The target is the flagellar assembly factor FliW from Pseudomonadota.

Target sequence: METENVAENETPESVVVETRFGDIEFSWDKGIYMPVGLLGFPEHHVFGLANIPNTSLDQFKLYQSLTDASLSFIVAPYNMESGVYADKDLMTAQKSLAIESADMAILMVVTIRSAPGGQGITMSTNLRAPILIDTARQVAWQHILPNENYSVQHDL

Starting minibinder: SIKELEDLEKNMLKAAAEEEKNKELIRLIFFVIISDYLDEESFEYFSNEVLEIIIEYLSAFKGSKEAEKYKKIAEKILKENQ

Backbone model:
């Protein structure tokens, strides 16, 4: 019985990350690998997706770096039935990233800003740069769509 | 800047006035804005009314050390103003 060797060879099944919303346990099996990171964060490659603690807001999720507890984003999963993206633009993107059509999921990164001049608080997303996930391989890219008609500040 | 903080305070009061429509969303919005844009010194520029709203809304995020940090900052300043 070599308990030290077993301990040294074991990989933790999960990690607890002290996120800004509290401690969340992320399964490594469900981690999402981003080969080129996110825009502005090219060095951050491993993310987890979770419900936001203390809320029941189903339209939003937390996209959390598993290697940097201070880095997270609020994201909104895209509803394919909404029609906001043209099917041809999504098909071109999936083919350029070699994602099977049945495996692609899309996350919209949410930006919350206080408008100047007391004009209110806005929630928006850059429709031109969604996160495209290959759910079978658990790999994702923040992919810039070539169609310039998509708003970079689309109100949610 | 002080102008940006004045604008933010107006926007927070507007959002709080609409809280009944979507309490969870408004409280999330407050936390995200506070955690993304503010430092401890920023809280000195807020009215007592906004400080009270911040304390109430951040109390919803149990288990968050960051929410507790900003709540305590707001509580300290509110106590000093009274």
């Amino acid at each position: 019985m070599e308990t030290e060797n077993v301990a040294e060879n074991e990989t933790p099944e999960s990690v607890v990350v002290e996120t800004r919303f509290g401690d969340i346990e992320f399964s490594w099996d469900k981690g999402i690998y981003m080969p080129v990171g996110l825009l502005g964060f090219p060095e951050h490659h491993v993310f987890g997706l979770a419900n936001i603690p203390n809320t029941s807001l189903d339209q939003f999720k937390l996209y959390q770096s598993l290697t940097d507890a201070s880095l997270s984003f609020i994201v909104a999963p895209y509803n394919m039935e909404s029609g906001v993206y043209a099917d041809k633009d999504l098909m071109t993107a999936q083919k350029s990233l070699a994602i099977e059509s049945a495996d692609m999921a899309i996350l919209m990164v949410v930006t919350i800003r206080s408008a100047p001049g007391g004009q209110g608080i806005t929630m928006s997303t850059n429709l031109r740069a969604p996160i495209l996930i290959d759910t079978a391989r658990q790999v994702a890219w923040q992919h810039i769509l070539p169609n310039e008609n998509y708003s970079v500040q689309h109100d949610l | 800047s002080i102008k940006e903080l004045e604008d933010l305070e107006k926007n927070m009061l507007k959002a709080a006035a609409e809280e009944e429509k979507n309490k969870e969303l408004i409280r999330l919005i407050f936390f995200v804005i506070i955690s993304d844009y503010l430092d401890e010194e920023s809280f000195e520029y807020f009215s007592n009314e906004v400080l009270e709203i911040i304390i109430e809304y951040l109390s919803a995020f149990k288990g968050s050390k960051e929410a507790e940090k900003y709540k305590k900052i707001a509580e300290k300043i509110l106590k000093e103003n009274q």

Structures and outcomes alike are computed rather than measured, with each effect coming from a comparison of modelled interfaces.

## Mutant 1

Q: What does N11->H/S64->R do to the starting binder?

A: Predicted binding is much weaker. In the first helix, N11 hydrogen-bonds to target S114 and the backbone of A115, Q119 and G120. Loop residue S64 bonds to the backbone of target R20 and touches F21. Larger side chains may crowd either site, but the mutant cannot be placed reliably enough to tell.

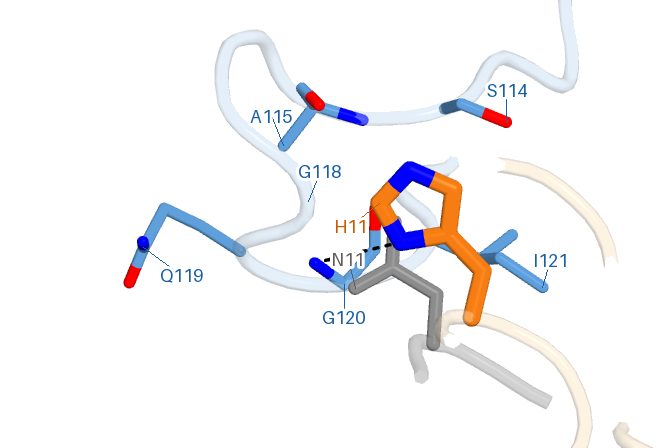
N11->H beside target S114, A115 and G118 to I121, with the old side chain gray, the new one orange and target residues blue. The close-ups each come from a single predicted structure, whose polar contacts are dashed; the description keeps to bonds found in a majority of the models.

## Mutant 2

Q: How does the starting binder respond to N11->S/I29->M?

A: Predicted affinity increases. The shorter S11 keeps hydrogen bonds to target S114, Q119 and G120, giving up the one to A115. In the second helix, M29 retains isoleucine's contacts with target I112, I121 and M123 and adds T122. Binder A15 and F30 now reach target I121, suggesting a closer fit, though neither substitution can be credited alone. Both carry forward into the best design so far.

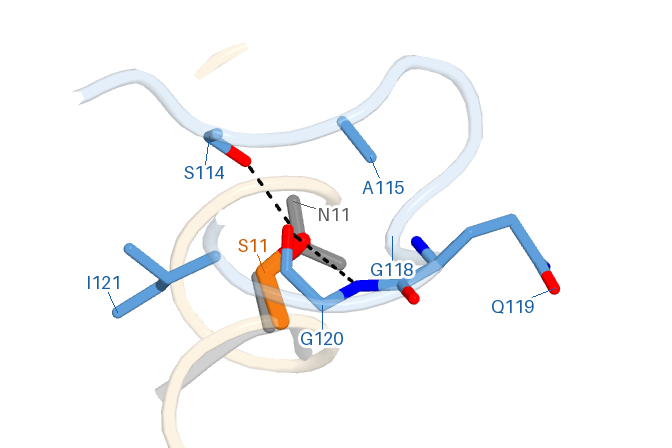
N11->S with target S114, A115 and G118 to I121.

## Mutant 3

Q: What happens when this design takes S11->L/K62->T?

A: The pair is predicted to be deleterious. L11 still touches target G118 and G120 but loses serine's hydrogen bonds, and binder D7, K10 and K14 lose contact with the same stretch. Leucine may be too bulky here. Loop residue T62 keeps its backbone bond to target N54 and adds another bond, without rescuing the mutant.

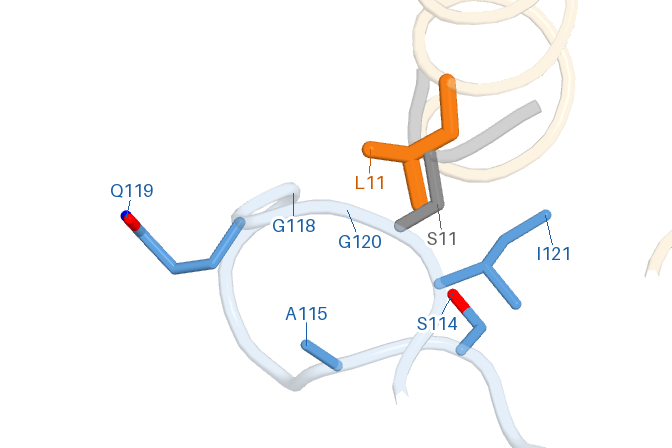
S11->L near target S114 and G118 to I121.

## Mutant 4

Q: What is the effect of F31->K/S35->D in the second helix?

A: Predicted affinity decreases sharply. F31 lies against target R20 and F21, whereas K31 touches F21 and bonds to the R20 backbone. D35 turns serine's hydrogen bond with R20 into a salt bridge. That pairing looks favorable, so the likelier cost is replacing an aromatic ring with a positive charge beside arginine.

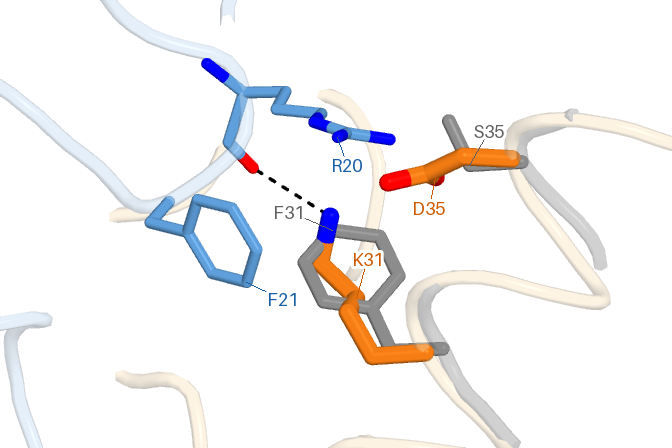
F31->K/S35->D with target R20 and F21.

## Mutant 5

Q: How does S11->A/L25->D/A60->V fare?

A: Predicted binding is weaker. A11 lacks the hydroxyl and loses the hydrogen bonds at its site. Binder L25 sits against hydrophobic target residues including L57 and M123, which D25 only grazes, and a charge probably suits this patch poorly. Position 60 has little contact with target N54 either way.

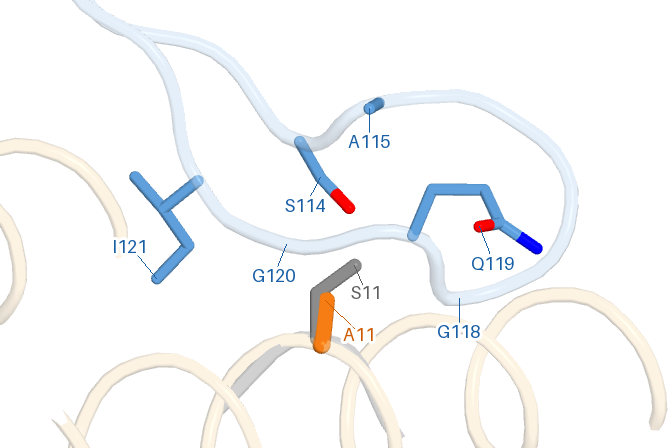
S11->A near target S114 and G118 to I121.

## Mutant 6

Q: What follows from I2->L/S35->D?

A: Predicted affinity decreases. Position 2 makes no lasting target contact before or after. Here D35 fails to replace serine's bond to target R20, and neighboring binder D36 loses its salt bridge to that arginine. Losing both links could explain the decline.

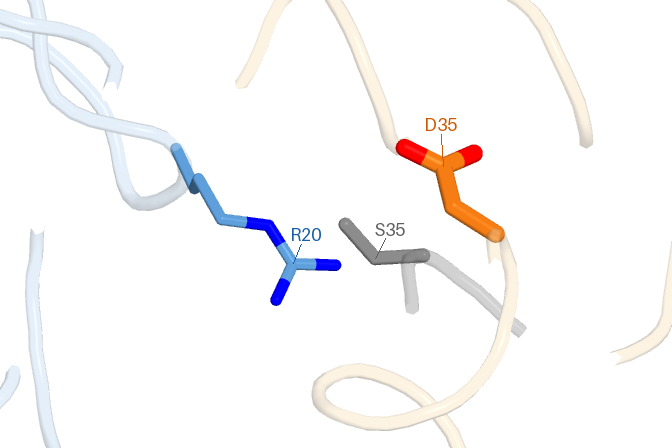
S35->D beside target R20.

## Mutant 7

Q: What does M12->S/M29->Q/Y37->F do?

A: It is predicted to be strongly deleterious, and no dependable bound structure emerges. Binder M12 only brushes target I121, but M29 lies among I112, I121 and M123, where a polar amide may fit badly. Phenylalanine also lacks the hydroxyl with which Y37 can bond to the backbone of target I112. The separate effects remain unknown.

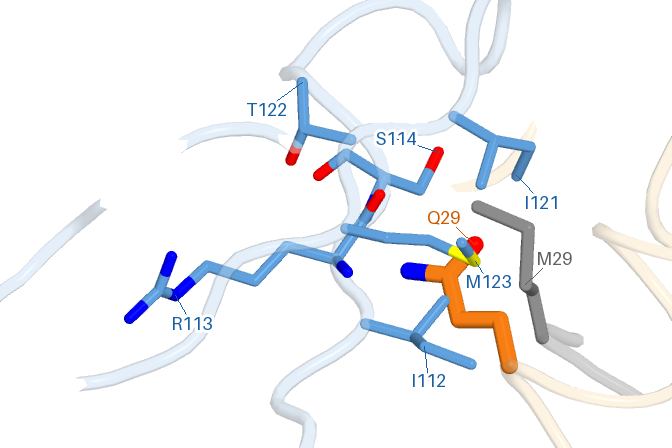
M29->Q among target I112 to S114 and I121 to M123.

## Mutant 8

Q: How does the binder take D7->E/E24->K/F31->L?

A: Predicted binding is far weaker. E7 touches target G117 just as D7 does. Binder E24 rests along target T55, S56 and L57 and hydrogen-bonds to S56, while K24 loses those bonds and most of the contact. L31 keeps target F21 but not R20. Both the charge reversal and the missing ring are plausible causes.

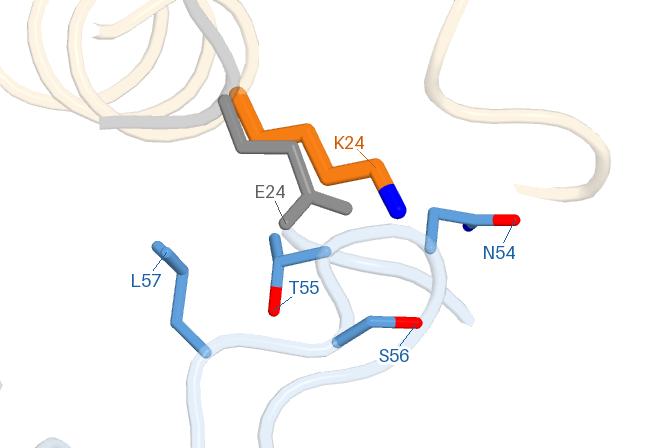
E24->K beside target N54 to L57.

## Mutant 9

Q: What comes of M29->I/S64->N?

A: Predicted affinity falls steeply. I29, the starting residue, keeps target I112, I121 and M123 but loses T122. N64 bonds to the backbones of target R20 and F21, yet both it and binder F61 stop packing against F21. That lost packing may matter more than the added bond, although the reversion could contribute too.

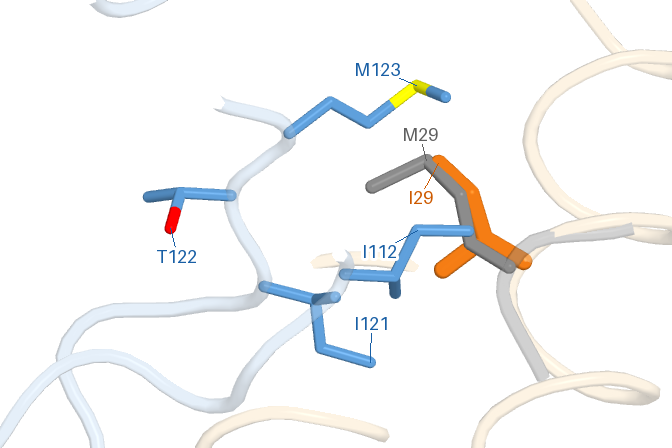
M29->I with target I112 and I121 to M123.

## Mutant 10

Q: What is the result of I2->L/E6->K/Y57->K?

A: Predicted binding is much weaker. None of these binder positions holds a steady target contact before or after. Elsewhere, binder S11 loses its bond to target Q119 and A15 leaves target I121, but the contacts do not explain so large a drop. Added positive charge or altered helix packing might be involved.

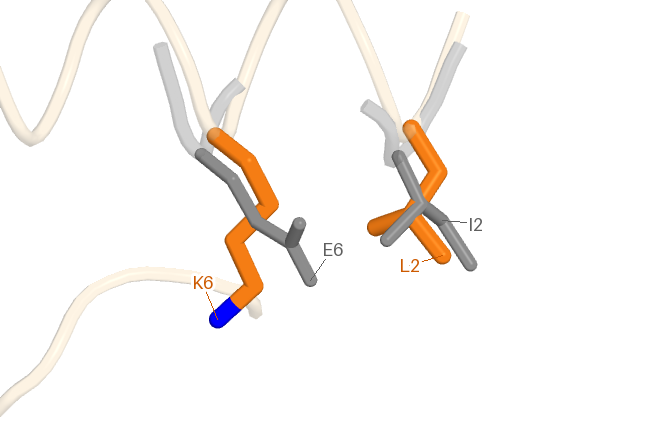
I2->L/E6->K, with no target residue close enough to be drawn.

## Mutant 11

Q: How does F31->R/Y37->A/S64->E compare with the best design so far?

A: Predicted affinity decreases greatly. R31 bonds to the backbone of target R20 but brings two positive charges together. A37 loses tyrosine's bond to target I112, and E64 trades the R20 backbone bond for one to target N54. Binder S35 also lets go of R20, so several losses probably add up.

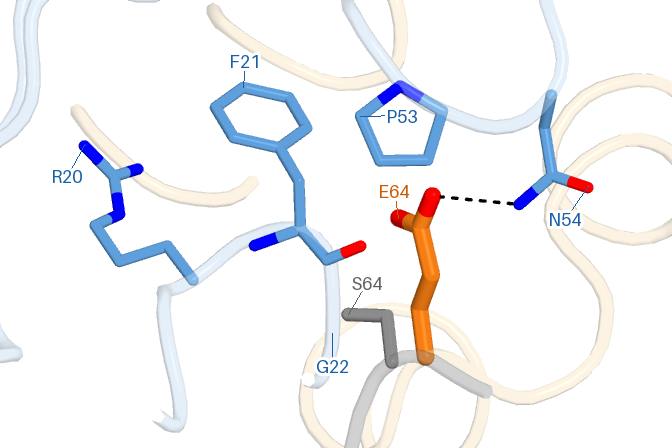
S64->E near target R20 to G22, P53 and N54.

## Mutant 12

Q: What does L8->I/E24->D/V50->L bring?

A: Predicted binding is stronger. The shorter D24 stays acidic and keeps contact with target T55 and L57 and the bond to the S56 backbone, though not to its side chain. Position 8 still only skims target S114, and position 50 has no steady target contact. Binder Y37 gains target R113 while M29 loses T122, leaving the cause of the gain unclear. All three substitutions carry forward into the best design so far.

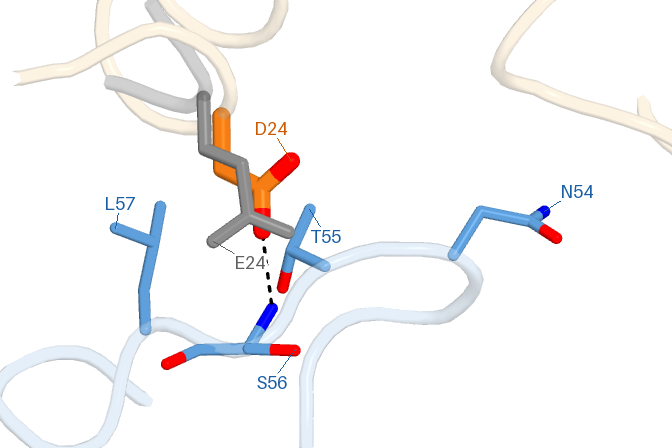
E24->D beside target N54 to L57.

## Mutant 13

Q: What does S1->G/S35->D do to this updated design?

A: It is predicted to be neutral. The binder's first residue makes no steady contact in either form. D35 replaces serine's hydrogen bond to target R20 with packing and a salt bridge, apparently an even exchange. Neither substitution is kept.

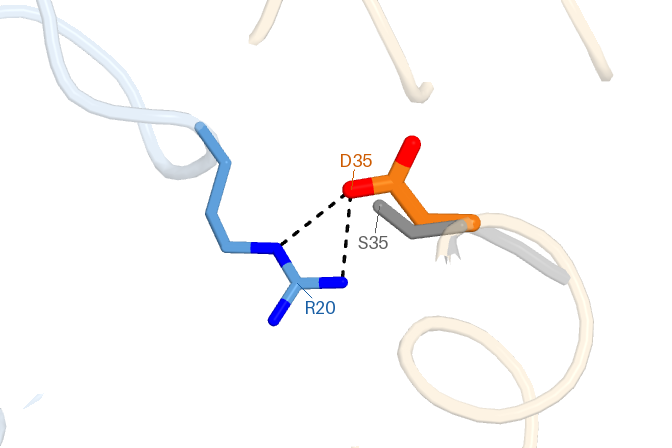
S35->D with target R20.

## Mutant 14

Q: And what about I2->L/S35->D/E66->T?

A: Predicted affinity is essentially unchanged. L2 remains off the interface, D35 forms a salt bridge with target R20, and T66 rests against that arginine, which E66 hardly reaches. Since mutant 6 contains two of these substitutions, their effect seems to depend on the surrounding sequence. None is kept.

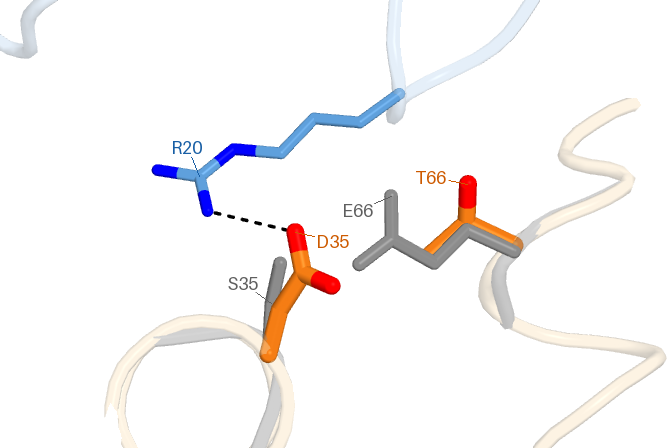
S35->D/E66->T around target R20.

## Mutant 15

Q: What is the outcome of S11->A/L25->V/F30->L?

A: Predicted binding stays about the same. A11 loses serine's hydrogen bonds but still touches target G118 and G120. V25 keeps target L57 and M123, while L30 largely loses the contact F30 makes with target I121. Small size may thus matter more than a hydroxyl at position 11, making D25 the likelier problem in mutant 5. The best design so far stands.

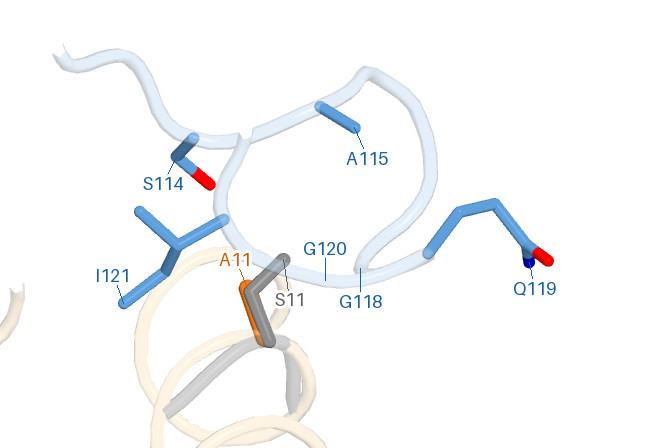
S11->A with target S114 and G118 to I121.

## Mutant 16

Q: How does D7->T/F61->K/S64->W fare?

A: It is predicted to be highly deleterious. T7 has less contact with target G117 than D7, and K61 scarcely meets target F21, against which F61 packs. W64 touches target R20 but loses serine's backbone bond and its F21 contact. The binder's loop probably needs to stay snug around F21.

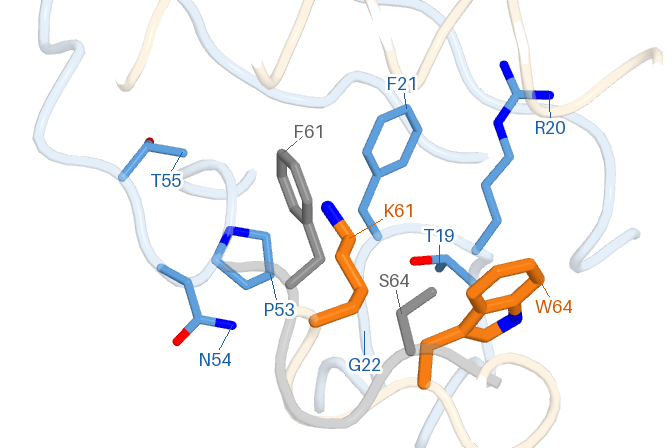
S64->W/F61->K near target T19 to G22 and P53 to T55.

## What the predictions favor

The best design overall is mutant 12, which carries L8->I/N11->S/E24->D/I29->M/V50->L. Its modelled interface is confident, and its predicted binding is stronger than that of the starting binder.

Final sequence: SIKELEDIEKSMLKAAAEEEKNKDLIRLMFFVIISDYLDEESFEYFSNELLEIIIEYLSAFKGSKEAEKYKKIAEKILKENQ

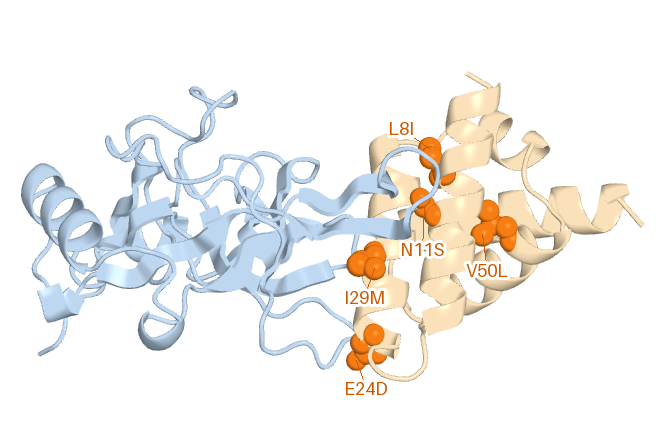
The final complex, with the target pale blue, the binder pale orange and side chains that differ from the start as orange spheres.

The predictions favor a hydrophobic face on the binder's second helix. Binder L25 and L28 meet the patch around target L57, while M29, V32 and I33 cover the region around target I112 and I121. Valine appears tolerated at position 25, but mutants with a polar residue at 25 or 29 do worse.

Around target R20 and F21, the predictions favor aromatic F31 and F61 and a small S64 in the binder. Every mutant replacing one of these does much worse, though always alongside other substitutions. Binder S35 and D36 supply polar partners for R20, and a further acid at 35 offers no predicted gain.

At the edges, the predictions favor a small residue at binder position 11 against the target's glycine-rich turn, an acid at 24 beside target S56, and tyrosine at 37 for the backbone of target I112. They suggest avoiding bulk at 11 and 64 and positive charge at 24, 31 and 61, and treating even positions away from the target with care.